Shaping an antibody Fv against an Imm27 family immunity protein

A tryptophan sits in a helix of the target, an Imm27 family immunity protein from Sphingobacteriaceae. From there the site runs past several lysines to hydrophobic strand residues and proline-containing loops.

Target sequence: MNFSKNEKELIGHWEFRDGKMNDDENAKRVEWLIKNHLKKVGSDESGWDILYIDPEDNRLWELIYFHGEMHGGGPPSLVNISEEEADKKYPNHLPY

Starting Fv: VH: EVQLVESGGGLVQPGGSLRLSCAASGFTLGDYNMHWVRQAPGKGLEWVASIWPDDGTTYYADSVKGRFTISADTSKNTAYLQMNSLRAEDTAVYYCARMPQFNDDDDTDDYWGQGTLVTVSS VL: DIQMTQSPSSLSASVGDRVTITCRASQSIYIFVAWYQQKPGKAPKLLIYSASGLQSGVPSRFSGSRSGTDFTLTISSLQPEDFATYYCQQSASNLYTFGQGTKVEIK

In silico complex, binder last:
Amino acid sequence: MNFSKNEKELIGHWEFRDGKMNDDENAKRVEWLIKNHLKKVGSDESGWDILYIDPEDNRLWELIYFHGEMHGGGPPSLVNISEEEADKKYPNHLPY
Amino acid sequence: EVQLVESGGGLVQPGGSLRLSCAASGFTLGDYNMHWVRQAPGKGLEWVASIWPDDGTTYYADSVKGRFTISADTSKNTAYLQMNSLRAEDTAVYYCARMPQFNDDDDTDDYWGQGTLVTVSS
Amino acid sequence: DIQMTQSPSSLSASVGDRVTITCRASQSIYIFVAWYQQKPGKAPKLLIYSASGLQSGVPSRFSGSRSGTDFTLTISSLQPEDFATYYCQQSASNLYTFGQGTKVEIK
């Protein structure tokens, strides 16, 4: 369930099953991680991308919807990001 | 007004047990993570335990794991620290605290009790 | 566990001095550092959250900064009420850690 040290991304997809589009195993794992494991830091300027930290190893992850233009919001993905890049993309870590 | 009031400290022999209480007022304890932090005489702060009231998840410092149990009773708006198998090095002032929760909302406030002294001595 | 190595352990300073206290994390903790002030016989009090956020009611002479795993608390012009012990604290992990403290004493 939790990330291994070598994982850099977890890309969610939709799959057709039982007559409907469903989250694949990766998208389900993304949902589990953000609900049960990762700590939310904040969103980017658009409000769509969300930064998380893994409290086990303190790596940073972005929740991204690569196909968010699709009906239903598209499948979620988590992508590892450096602190330097996170500072540029997520400058609003502090409460207003 | 938010207040945290610890009680239950005292003198106890090694191997003994004590239960500390942290009575909260001015907020609903079940809405916030709660922490115990201790300070041995003349020493620095040491985090001891935390409880996430949402799902009851608990965390412990290695120095107390297996001996101490943090819990919360939301109906009494009170958190507890059950301390078993006490040792001389557990001698400290024990604070309960509500600390900033950085992964949600605008909650940056901290609140601390006055502390309760636990002395473990023969 | 994440270790927070705080320096100096103590310092002597005069009213009006600029005081700098540093804290180094043993691994990446991003912005998840707080700074606390503690006076004798009192509970700690939060000064800085999220590495650089100034807590409400804390004078603007206090500031915090981050460079990688190095975190700094600065008091721009020390006041008589600032003589206290200061602690950094990480909350990136679920197992919180305090630095060993820095005692600021009057010279």

Numbering is sequential along each chain. Antibody residues always carry VH or VL, and all others belong to the target. Every structure and outcome here was computed, with mutants judged on predicted interfaces and never assayed.

The starting design gripped the target through VL, with CDR-L1 against V41, I53 and L60, and CDR-L3 at K39 and P55. Each mutant was made from the baseline, the best design up to that point, and compared with it.

The first mutation was VL Y30→M in CDR-L1. The tyrosine had lain against L51, L60, E83, A86 and H93, hydrogen bonding to D87 and H93. Computed binding went up, and this became the baseline. The pose shifted, methionine settled on V41 and L60, and VH Y59 reached E56. A flexible, nonpolar side chain may have let the Fv seat better on the hydrophobic strand residues.

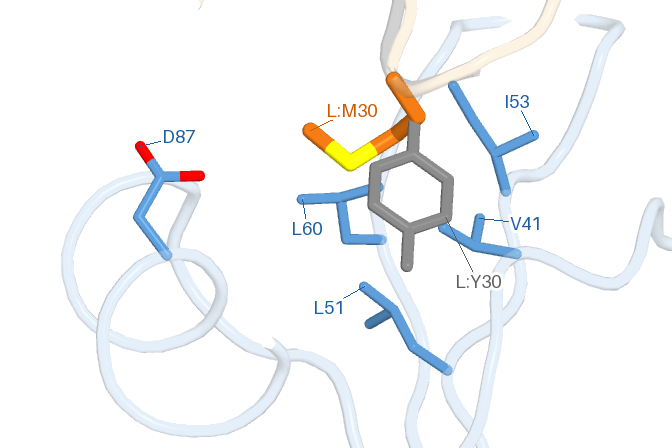
VL Y30→M near V41, L51, I53, L60 and D87, with the old side chain gray (old binder laid onto the new pose), the new one orange and target residues blue. Throughout, dashed lines are the polar contacts of just the one model drawn; the text follows the consensus of the predictions, so the two can differ.

VL M30→Y, at the contact with V41 and L60, was paired with VL V33→L, where valine had no stable contact. The pair was computed to be strongly unfavorable, with no reliable pose. This was simply the starting design plus VL V33→L, so I suspect the larger leucine disturbed the support for CDR-L1.

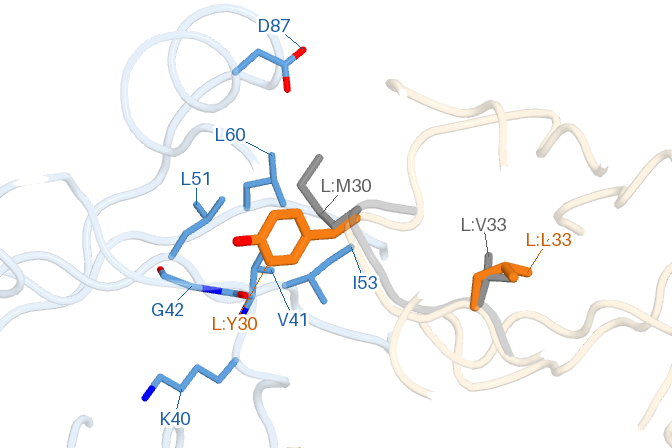
VL M30→Y and VL V33→L laid onto the earlier pose, near V41, I53 and L60.

VH F102→I changed a CDR-H3 residue that grazed L38 and K39, while VL S28→F replaced a serine hydrogen bonded to E83. Computed binding fell sharply, and the Fv could not be placed with confidence. Phenylalanine would be a poor partner for a carboxylate, but either mutation could have been responsible.

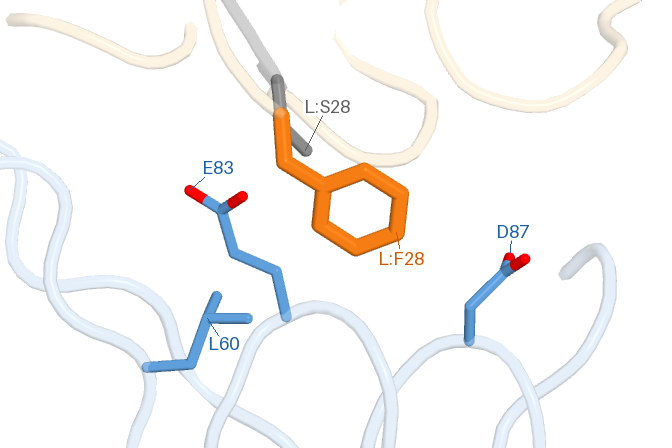
VL S28→F with L60, E83 and D87.

In CDR-L3, VL S93→V altered a serine that only brushed P55 and N58. The mutation was computed to be very unfavorable, leaving no trustworthy pose. Such light contacts did not explain the loss; perhaps a β-branched residue did not suit the loop's conformation.

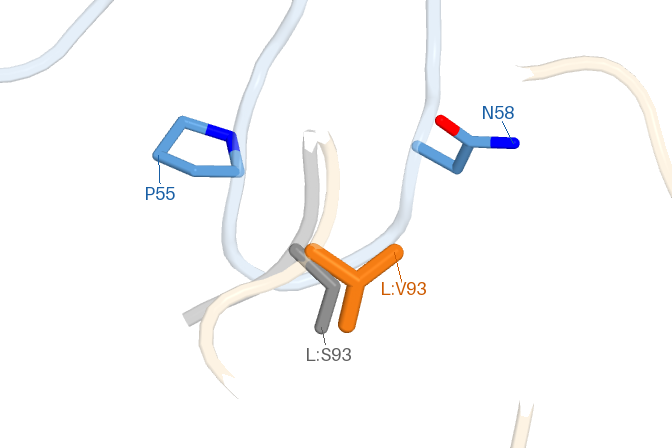
VL S93→V beside P55 and N58.

Next door, VL A92→P replaced an alanine whose backbone hydrogen bonded to N58. Computed binding dropped steeply, and no dependable complex emerged. Proline lacks an amide hydrogen and restricts the backbone, either of which could have upset this loop.

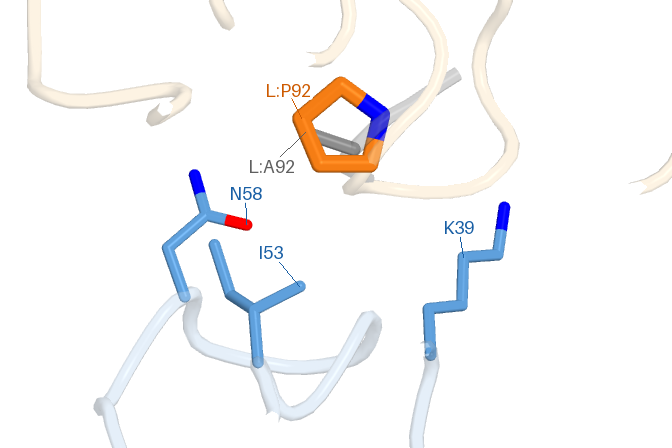
VL A92→P with K39, I53 and N58.

VL S28→Y and VL S91→G came together. The first serine had bonded to E83, and the second to K39 through its backbone. Computed binding went down. In a shifted pose, the tyrosine reached L94, P95 and the H93 backbone, and glycine kept the K39 bond. However, CDR-L3 lost its hydrogen bonds to N58 and P55, which may have outweighed the gains.

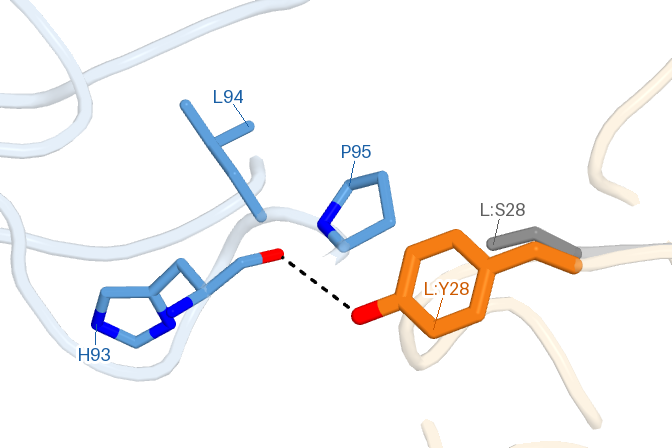
VL S28→Y near H93, L94 and P95, with the old binder laid onto the new pose.

VH W52→R and VH F102→Y changed two aromatics with only marginal contacts, the first to N36 and H37, the second to L38 and K39. The pair was computed to be favorable, and both were carried forward. Arginine lay against W32 and hydrogen bonded to the N36 backbone, while tyrosine rested on K39 and made a backbone-to-backbone bond with K40. VH D104 also reached I34, and VL Y96 bonded to K39. Arginine suits both an indole face and an exposed carbonyl, so firmer engagement of the helix plausibly helped, though the credit could not be divided.

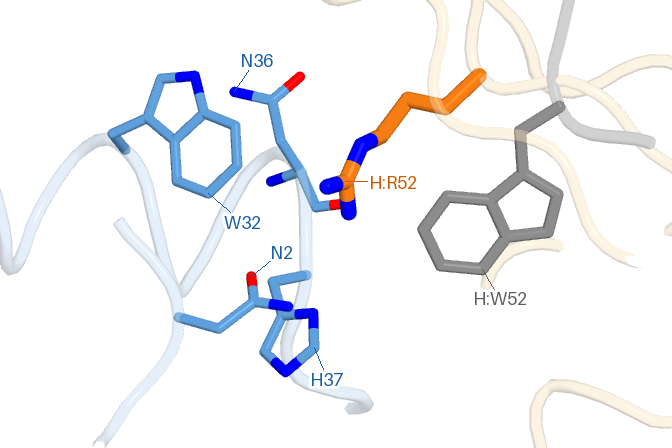
VH W52→R with N2, W32, N36 and H37.

VL Q27→H, at a glancing contact with N58, was combined with VL F32→D, where the ring had covered K39, K40, V41 and I53. Computed binding went down by a wide margin, with no credible pose. I would suspect the aspartate, since the ring had lain on hydrophobic surface that a carboxylate matches poorly.

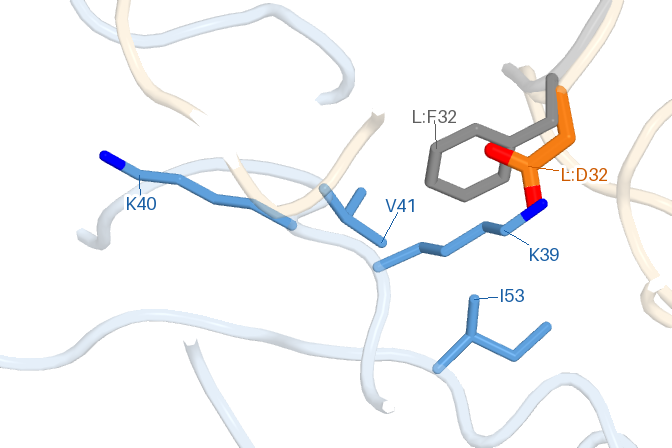
VL F32→D laid onto the earlier pose, against K39, K40, V41 and I53.

Another mutant combined VH Y102→R, VH D104→L and VL S91→R. The tyrosine had engaged K39 and K40, the aspartate I34 and K35, and the serine K39. The set was computed to be unfavorable. Both arginines still contacted K39, but the backbone bond to K40 vanished and leucine made no lasting contact. Loosening CDR-H3 and adding positive charge beside lysines were both plausible costs.

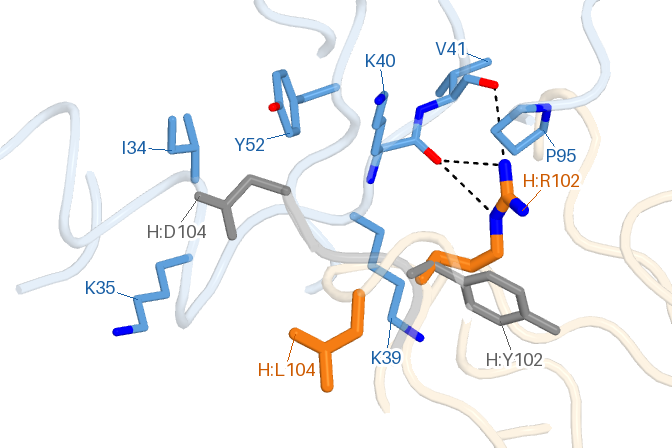
VH Y102→R and VH D104→L near I34, K35, K39 and K40.

VH Q101→D, VL F32→E and VL Y49→V were tested together. The glutamine had skimmed K39 and the tyrosine L94, whereas the phenylalanine had spanned K39, K40, V41 and I53. The outcome was computed to be severely unfavorable, and the pose became uncertain. Again an acid in place of VL F32 accompanied a large loss despite the nearby lysines, though again it was not tested alone.

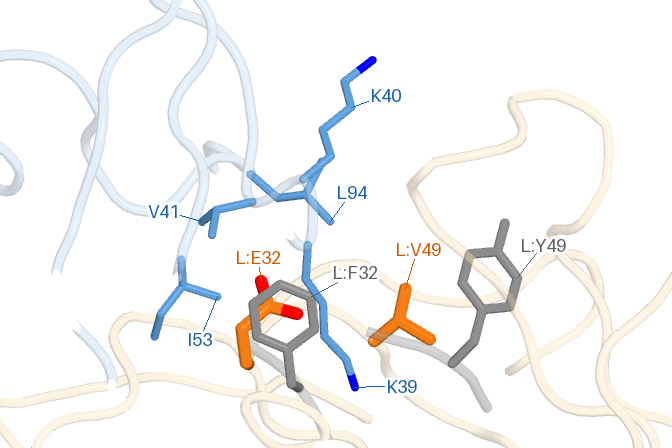
VL F32→E and VL Y49→V with K39, K40, V41, I53 and L94.

VH D54→N in CDR-H2 swapped an aspartate that hydrogen bonded to W32 for its amide. Computed binding rose, making this the new baseline. The asparagine bonded to N36 instead. An amide can donate as well as accept hydrogen bonds, and shedding a charge beside VH D55 may also have eased the approach to the helix.

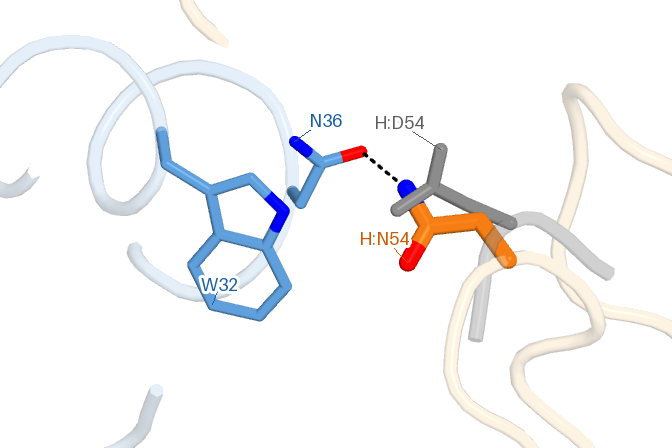
VH D54→N with W32 and N36.

VH D105→N and VH D106→Y replaced the aspartates that formed salt bridges with K35 and K40, respectively. This combination was computed to be unfavorable. Asparagine held no regular contact, and tyrosine lay on P95 and Y96. VH R52 also came off W32 and N2, and VH Y102 off K39, so the cost may have reflected a wider loosening of VH.

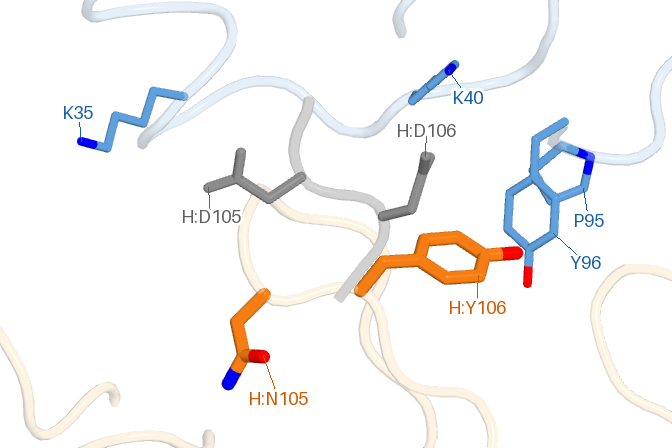
VH D105→N and VH D106→Y near K35, K40, P95 and Y96.

VH N103→T changed a residue that rested on K35 and hydrogen bonded to its backbone. Computed binding was essentially unchanged, and the baseline stayed. Threonine preserved both interactions and added N36, while VH D104 bonded to Y52. The salt bridges to K35 and K40 disappeared, suggesting that they were modest contributors or readily compensated.

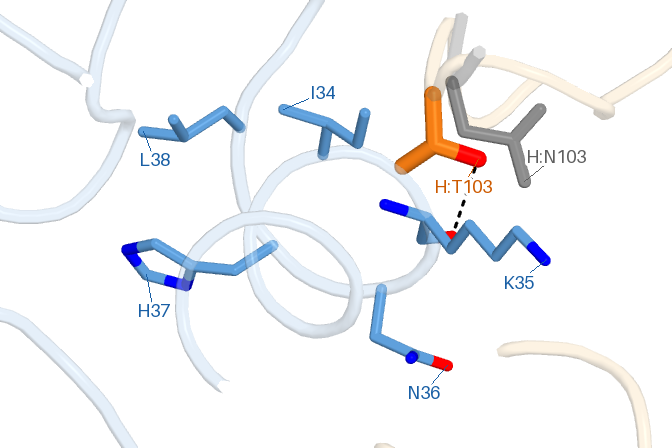
VH N103→T along I34, K35, N36, H37 and L38.

VH R52→I, VH Y102→A and VH D104→S came as a set. Arginine had contacted N2, W32, N36 and H37, tyrosine K39 and K40, and aspartate I34 and K35. Computed binding went down heavily. The pose moved, isoleucine and serine lost steady contact, and alanine kept only K39. Both CDR-H3 salt bridges went too. Shortening all three side chains probably undid much of the VH grip.

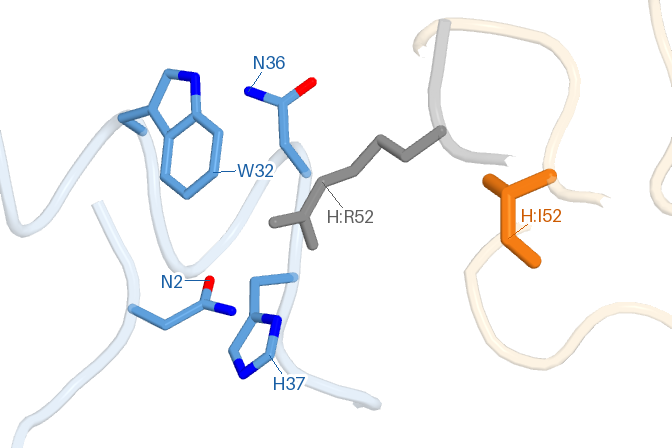
VH R52→I with N2, W32, N36 and H37.

VL S50→F put a ring in CDR-L2 where serine had made no consistent contact. It was computed to be unfavorable. The ring only just reached K40, while VH Y102 lost its packing on K39, and VL M30 and VL R66 lost H93. The added bulk seemed to disturb other contacts for little return.

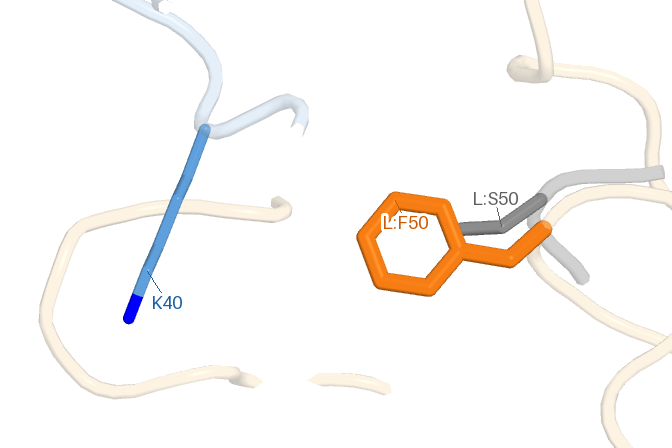
VL S50→F beside K40.

VH D105→N, at the salt bridge with K35, was then paired with VL M30→F, where methionine touched L60 and H93. The result was computed to be about neutral, and neither was kept. Asparagine again lost contact, while phenylalanine spread across V41, L51, L60, E83, A86 and H93. VH R52 left W32 and N2, so gains and losses may have cancelled. An aromatic ring could evidently fit at VL position 30.

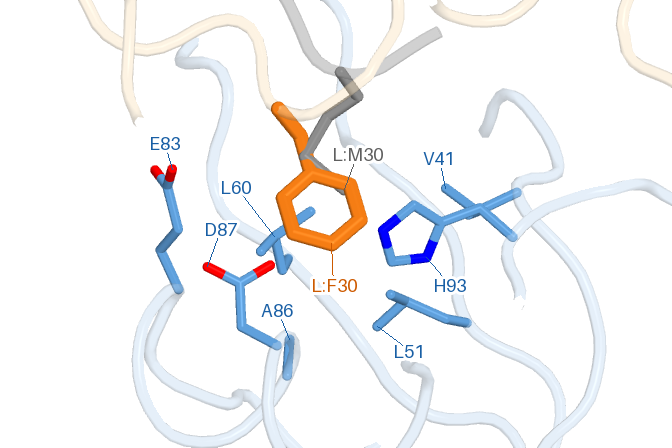
VL M30→F among V41, L51, L60, E83, A86, D87 and H93.

VH Y59→W was combined with VL A92→L and VL N94→Y. The tyrosine had bonded to E56, the alanine backbone to N58, and the asparagine to E56 and the P55 backbone. Together they were computed to be favorable, and all were kept. Tryptophan made only slight contact with E56, but leucine packed on I53 and bonded through its backbone to K39. The new tyrosine lay on K39 and P55 and hydrogen bonded to the H37 backbone. Fuller coverage by CDR-L3 seemed the likeliest explanation, although no mutation was isolated.

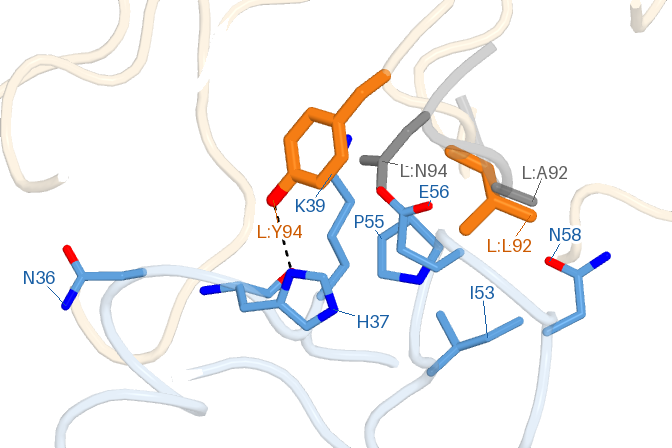
VL N94→Y and VL A92→L with H37, K39, I53, P55, E56 and N58.

That mutant was the best overall, with a confidently predicted interface and computed binding far above the start. It carried VH W52→R, VH D54→N, VH Y59→W, VH F102→Y, VL Y30→M, VL A92→L and VL N94→Y.

Final Fv: VH: EVQLVESGGGLVQPGGSLRLSCAASGFTLGDYNMHWVRQAPGKGLEWVASIRPNDGTTWYADSVKGRFTISADTSKNTAYLQMNSLRAEDTAVYYCARMPQYNDDDDTDDYWGQGTLVTVSS VL: DIQMTQSPSSLSASVGDRVTITCRASQSIMIFVAWYQQKPGKAPKLLIYSASGLQSGVPSRFSGSRSGTDFTLTISSLQPEDFATYYCQQSLSYLYTFGQGTKVEIK

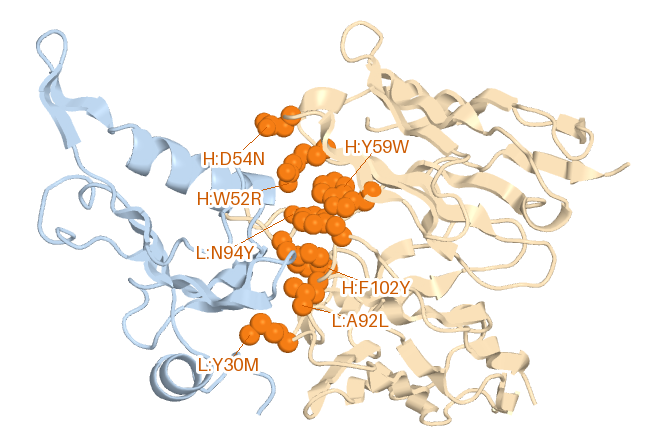
The final complex, with the target pale blue, the binder pale orange and side chains that differ from the start as orange spheres.

The predictions favored a binder centered on K39. Aromatic rings at VL F32, VL Y94 and VH Y102 lay against this lysine, while VL Y96 and the backbones of VL S91 and VL L92 hydrogen bonded to it. The adjoining V41, I53 and L60 were best served by nonpolar side chains, supplied by VL M30, VL I31, VL F32 and VL L92.

At the helix, the predictions favored a long, hydrogen-bonding side chain, VH R52, against W32 and N36, with a neutral amide at VH N54. CDR-H3 contributed backbone bonds through VH Y102 and VH D104, and either asparagine or threonine served at VH position 103. Its salt bridges appeared more negotiable.

The predictions argued against proline at VL A92, valine at VL S93, leucine at VL V33 and a bulky ring at VL S50. With less certainty, because these mutations came in combinations, they also disfavored acids at VL F32, aromatics at VL S28 and stripping back the VH side chains that hold the helix.